User: What chemical problem does this site on a MoaD/ThiS family protein from Chloroflexota pose for a 65-residue minibinder?

Target: MRVTLFANFREHAGVKSFDLDLPACTTVQQAVEAIIQRYPALRRHWLNEAGEIHAHVHIFVNGEEYLTLPEAERTLLQPQDSLDFFPPVAGGQL

Starting binder: GNEDEARRRLEERLREIIKRIRKVYKRMKRYMEADDDGDYAYAAAMREMNELLEEYRELKRLLEQ

A model of the two together, with the target as the first chain:
């Protein structure tokens, strides 16, 4: 699947976009965890201490905000899917 | 109106909110892919996104009651 990071997430990871090759039946939550293993600096921005996705992080699966999907963080991903990550602010020099 | 009609109006509003969320997403993506200084435009789009998601959650709760 294609992963794109926006705004400050690009700076934290050092990359704008990349391909992620995950097993069948991978959920949004599992994809988040796999990305963090590759780019550990994202953890404190994406997950709380309990491993839950911060409410202020917006994740879009094929252009759909994941919280509007029936399974939310448990939504199953497909190899052709796109996954976009947006922070609460642009992460400019404010 | 009756209870069924009120429910249909809420469901219709929910669908409109989802359509708006998709439009805001496309604007946010466009601002950031242009690689320009669109911080204010991005912040405005994100505020709209957060408001839409808050309303989405509220409507979902009402429909589940």

Expert: The site mixes exposed aromatic rings with acids, histidines and proline-rich loop surface. A binder has to cover the greasy parts without stranding polar groups away from water. The starting design lays two helices across it. All structures and binding effects here are computed, not measured, and may be mistaken.

User: What does E33->A do in the binder's helix 1?

Expert: It is predicted to be neutral. Neither glutamate nor alanine keeps a steady contact with the target, so trimming the side chain appears to cost little. The starting design remains the running best.

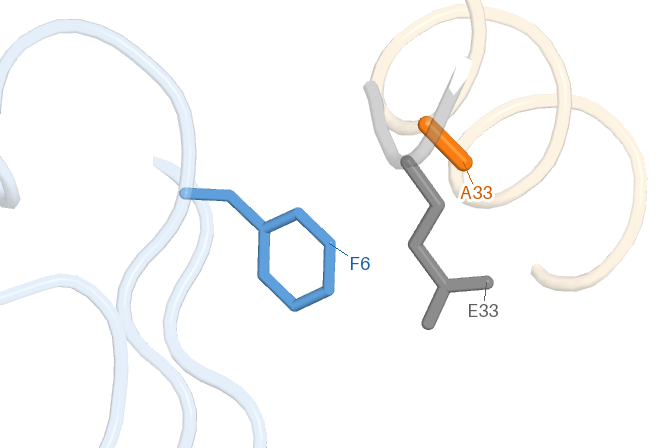
E33->A near target F6, with the old side chain gray, the new one orange and target residues blue. Here and below, any dashes link polar atoms that lie close in one sampled model; only those that persist from model to model count as bonds in the text.

User: How about D35->Y in the loop, with N50->D in helix 2?

Expert: The pair gives a predicted gain and becomes the running best. Binder D35 only grazes target K16, and Y35 has no lasting contact. D50 keeps the hydrogen bond N50 makes to target H58, and a carboxylate may be the stronger partner for a histidine. Binder M28 also picks up target F60. Neither mutation is tested alone, so the credit is unassigned.

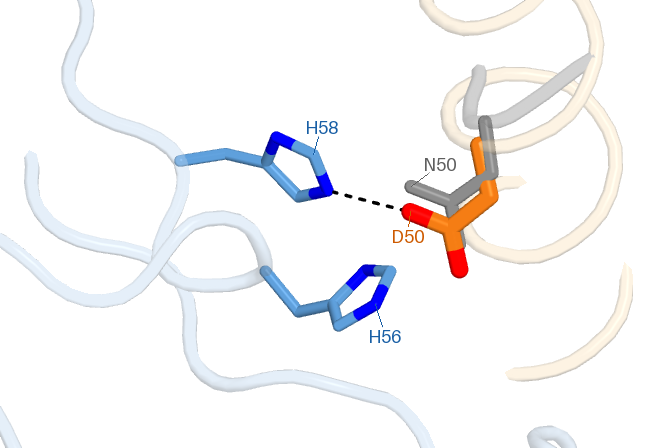
N50->D with target H56 and H58.

User: And Y25->T with A43->I?

Expert: Predicted affinity decreases sharply, and the mutant has no reliable placement on the target. Binder Y25, in helix 1, lies against target F60, G63, D84 and F86 and hydrogen-bonds to D84. Threonine is probably too short for that job. However, A43 in helix 2 just brushes target V89, and a bulkier isoleucine could also interfere.

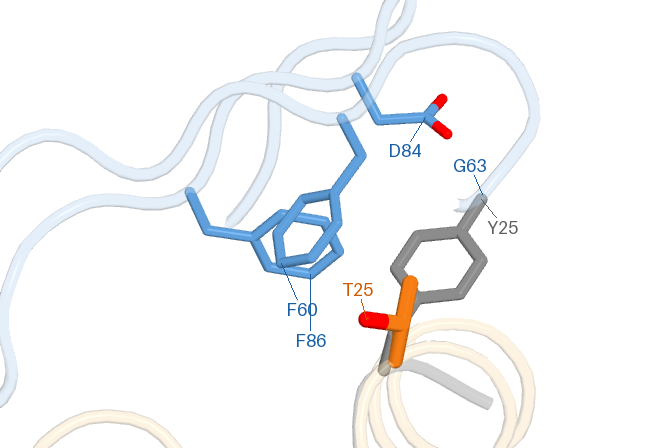
Y25->T with target F60, G63, D84 and F86.

User: What happens with I21->N in helix 1?

Expert: Predicted affinity is essentially unchanged. Asparagine rests on target F60 as isoleucine does, while small gains and losses occur around target A7, F60, F86 and P87. This contact seems to tolerate a polar side chain of similar size. The running best keeps I21.

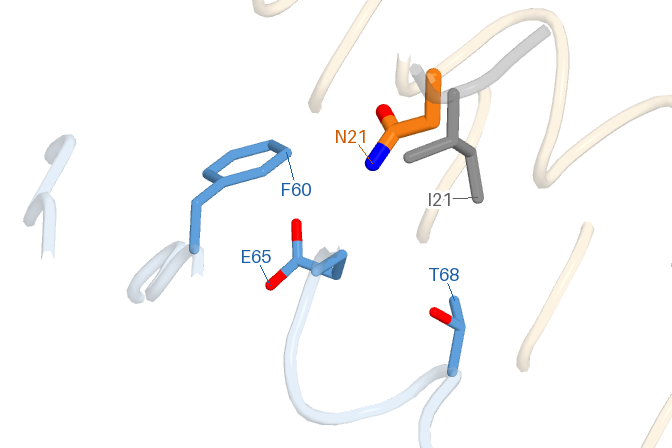
I21->N with target F60, E65 and T68.

User: What about Y25->R, M49->G and L53->W together?

Expert: That is a much poorer predicted binder, with no trustworthy bound structure. In helix 2, binder M49 covers target H58 and F60, and L53 touches H58 and E65. Glycine removes a side chain and tends to weaken helices, tryptophan may crowd its neighbors, and arginine replaces the Y25 ring with a flexible charge. Any of these could be responsible.

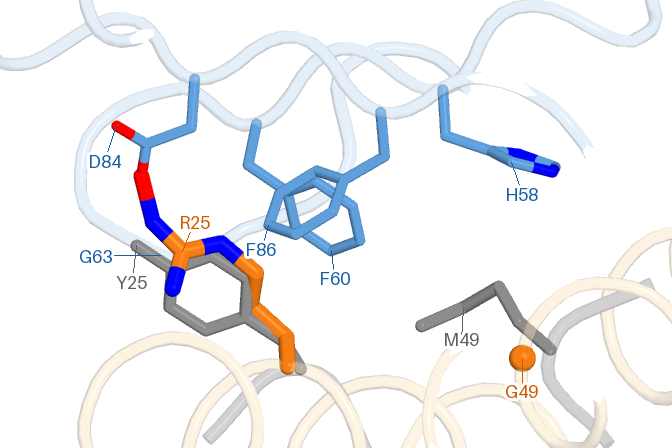
Y25->R and M49->G with target H58, F60, G63, D84 and F86.

User: How does M49->W fare?

Expert: It is expected to enhance affinity, and it becomes the running best. Methionine reaches target H58 and F60, whereas tryptophan keeps both and adds F86. The broad indole probably covers this aromatic patch more completely. Nearby, binder D50 gains a hydrogen bond to target H56, I21 reaches E65 and M46 reaches P87, although binder M28 leaves F60 and F86, and L53 leaves H58.

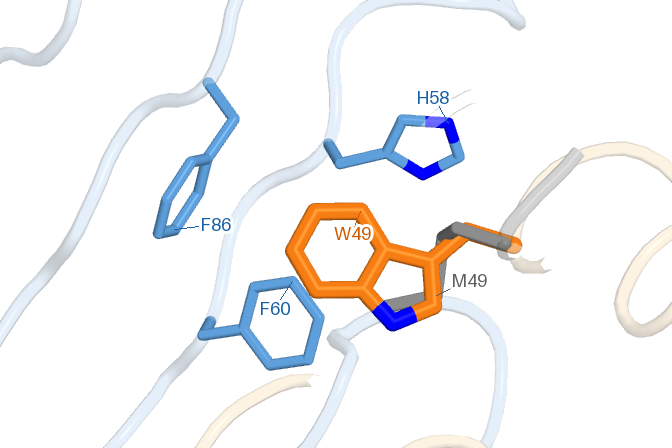
M49->W with target H58, F60 and F86.

User: What follows from K29->R with L53->Q?

Expert: A large predicted loss, with no dependable binding geometry. Binder K29, in helix 1, sits against target F6 and forms a salt bridge with D84, while L53 now rests on target E65 and L67. Arginine keeps the charge but changes its shape, and glutamine makes a nonpolar side chain polar. This mutant cannot separate the two effects.

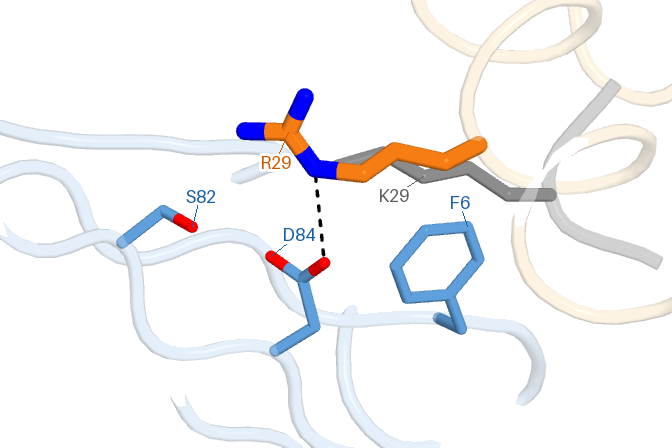
K29->R with target F6, S82 and D84.

User: And I21->T, D50->M and L53->M?

Expert: The combination is predicted to be strongly deleterious, and its position on the target is uncertain. Methionine cannot reproduce the hydrogen bonds from binder D50 to target H56 and H58. The other mutations alter the side chains lying on target F60, E65 and L67. Losing the histidine partner is a plausible cause, but it is not isolated.

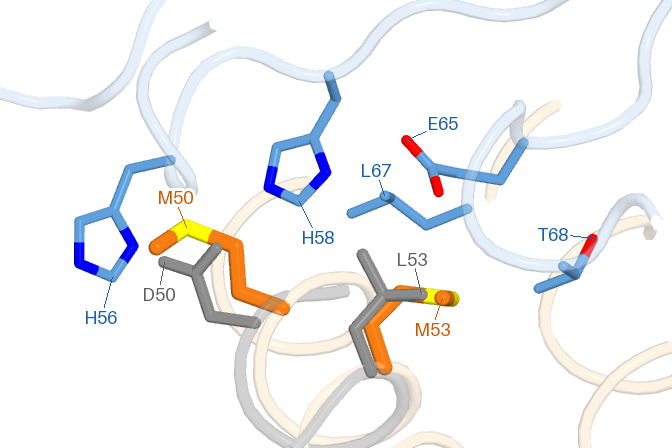
L53->M and D50->M, laid onto the earlier design's pose, with target H56, H58, E65, L67 and T68.

User: What does W49->M with L53->Q do?

Expert: Predicted affinity falls steeply. Binder M49 keeps target H58 and F60 but gives up F86, which binder M28 touches again. Q53 hydrogen-bonds to target H58 and stays on E65, but loses L67. The hydrogen bonds from binder D50 to target H56, and from binder Y56 to the backbone of target T68, also disappear. The new polar contact apparently does not repay these losses.

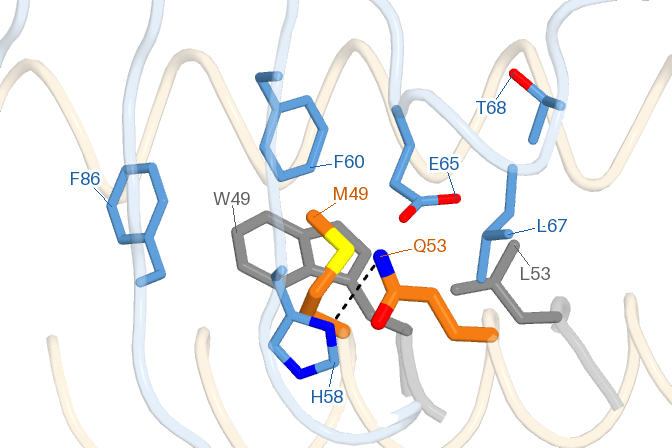
L53->Q and W49->M with target H58, F60, E65, L67, T68 and F86.

User: What about L53->Q alone?

Expert: It is expected to reduce affinity greatly, and no convincing complex emerges. Leucine offers a nonpolar surface to target L67 and the side chain of E65, whereas an amide there probably pays more for leaving water. This mutation suffices for a large predicted loss, so the earlier pairing says little about K29->R.

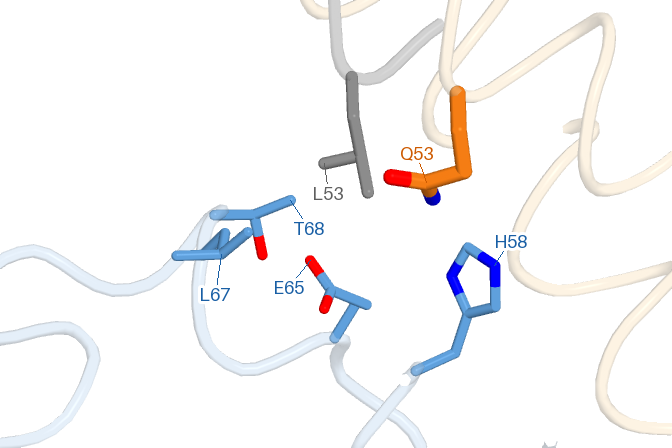
L53->Q with target H58, E65, L67 and T68.

User: How does Y25->K with L53->M come out?

Expert: It is a far poorer predicted binder, without a well-defined placement. Lysine could in principle pair with target D84, but lacks the flat ring that binder Y25 sets against target F60 and F86. Methionine stays nonpolar but is more flexible than L53. Their separate costs are unknown.

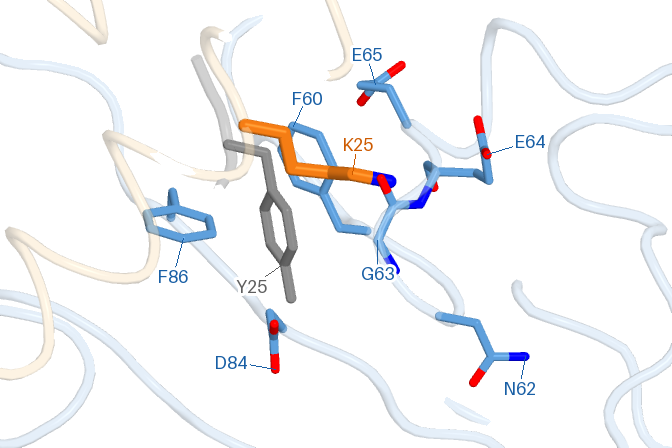
Y25->K, laid onto the earlier design's pose, with target F60, N62, G63, E64, E65, D84 and F86.

User: And Y25->H by itself?

Expert: This brings a large predicted loss. Histidine still touches target F60, G63 and F86 and hydrogen-bonds to D84, though it no longer packs against that acid. Binder W49 gains hydrogen bonds to target H58 and E65, while the I21, M46 and D50 contacts that arrived with W49 vanish. The contacts only partly explain so large a drop. A smaller, more polar ring may simply fill the space less well.

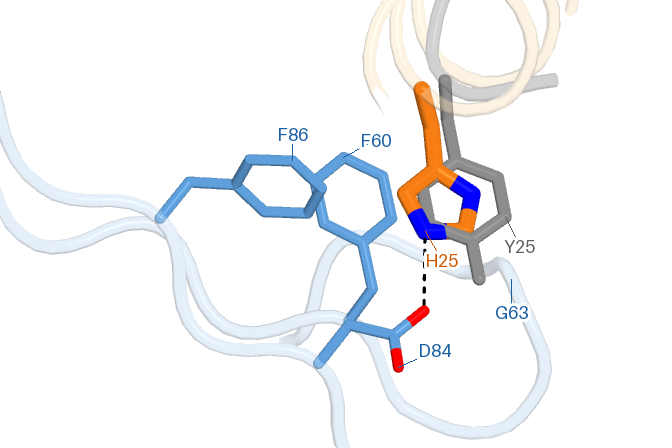
Y25->H with target F60, G63, D84 and F86.

User: What does D39->L do in helix 2?

Expert: Predicted affinity decreases markedly, and the binding mode becomes uncertain. Binder D39 has no steady target contact, so the contacts do not explain this. Aspartate near the start of a helix often stabilizes it, which suggests a possible role in the binder's own shape.

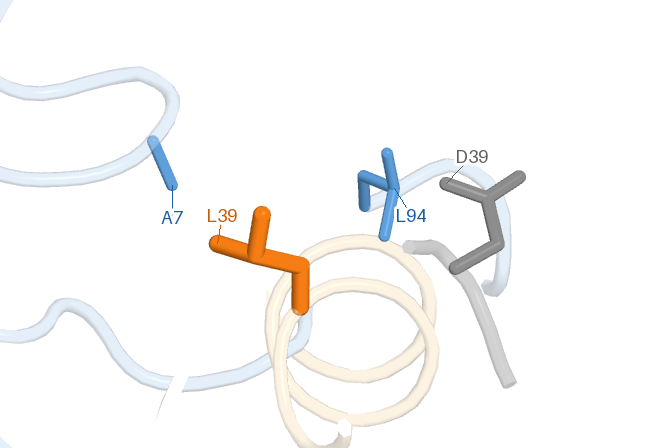
D39->L, laid onto the earlier design's pose, with target A7 and L94.

User: What about E33->A on the current running best?

Expert: Again it is predicted to be neutral. Neither side chain engages the target steadily, and binder I21 loses its contact with target E65 at no evident cost. E33 stays.

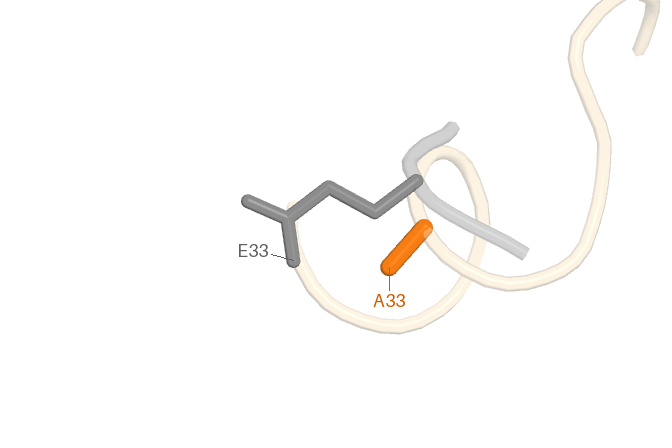
E33->A, with no target residue close enough to be drawn.

User: How do Y42->M, M46->I and R47->L fare together in helix 2?

Expert: They are predicted to be beneficial, giving a new running best. Binder Y42 touches target A7, P87 and V89 and hydrogen-bonds to the P87 backbone, whereas M42 lies on F6 and F86 instead. I46 keeps target F86, P88 and V89 but releases H58 and P87. L47 reaches V89, where arginine has no steady contact.

Binder M28 also regains target F86, while L53 loses L67 and Y56 loses its hydrogen bond to T68. Better nonpolar coverage of this patch may outweigh the lost hydrogen bonds, though no single mutation can take the credit.

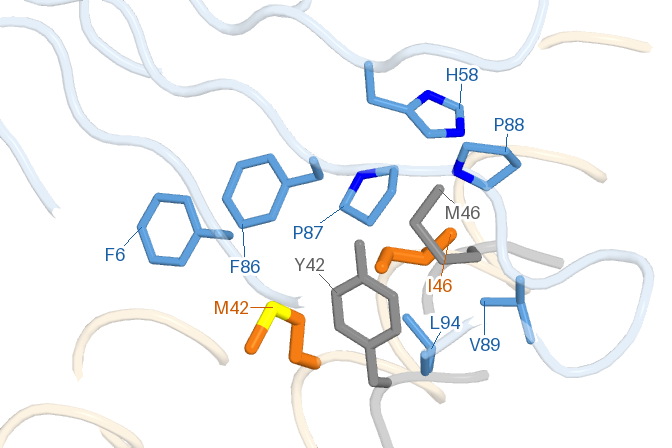
M46->I and Y42->M with target F6, H58, F86, P87, P88, V89 and L94.

User: And Y25->H with W49->M?

Expert: The predicted loss is large. Binder H25 keeps tyrosine's contacts, including the hydrogen bond to target D84, but M49 loses F86. Binder M42 also leaves target F6, and I46 leaves F86. In line with the earlier single mutations, the larger rings seem to fit better. Neither mutation is carried forward.

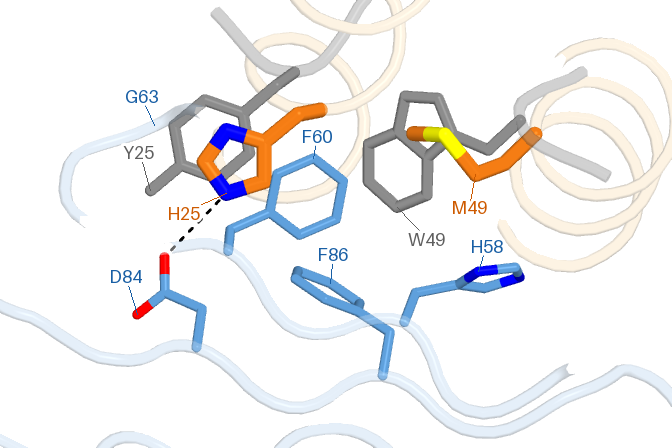
Y25->H and W49->M with target H58, F60, G63, D84 and F86.

User: Which design is best overall?

Expert: The one carrying D35->Y, Y42->M, M46->I, R47->L, M49->W and N50->D. It is a far better predicted binder than the start, and its interface is modelled with confidence.

Final binder: GNEDEARRRLEERLREIIKRIRKVYKRMKRYMEAYDDGDYAMAAAILEWDELLEEYRELKRLLEQ

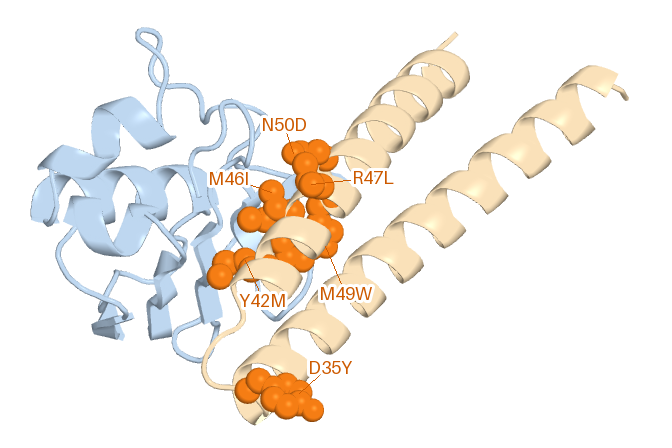
The whole final complex, with the target pale blue, the binder pale orange and side chains that differ from the start as orange spheres.

User: So what does this target want from a binder?

Expert: The predictions favor large aromatic side chains over target F60 and F86: binder Y25, which also hydrogen-bonds to target D84, and W49, which also covers target H58. Beside them, they favor nonpolar side chains at binder positions 42, 46 and 47, supported as a group, against target F6, F86, P88 and V89. They also favor leucine at binder position 53, next to target E65.

Around that core, the best model pairs binder D50 with target H56 and H58, and forms salt bridges from binder R22 to target E64 and from binder K29 to target D84. None of these is tested in isolation. Binder position 33 tolerates alanine, and position 21 tolerates asparagine.

The predictions argue against smaller or charged replacements for binder Y25, against methionine in place of W49, and against glutamine at position 53. They also disfavor leucine in place of binder D39, so a residue without a steady target contact is not necessarily free to change.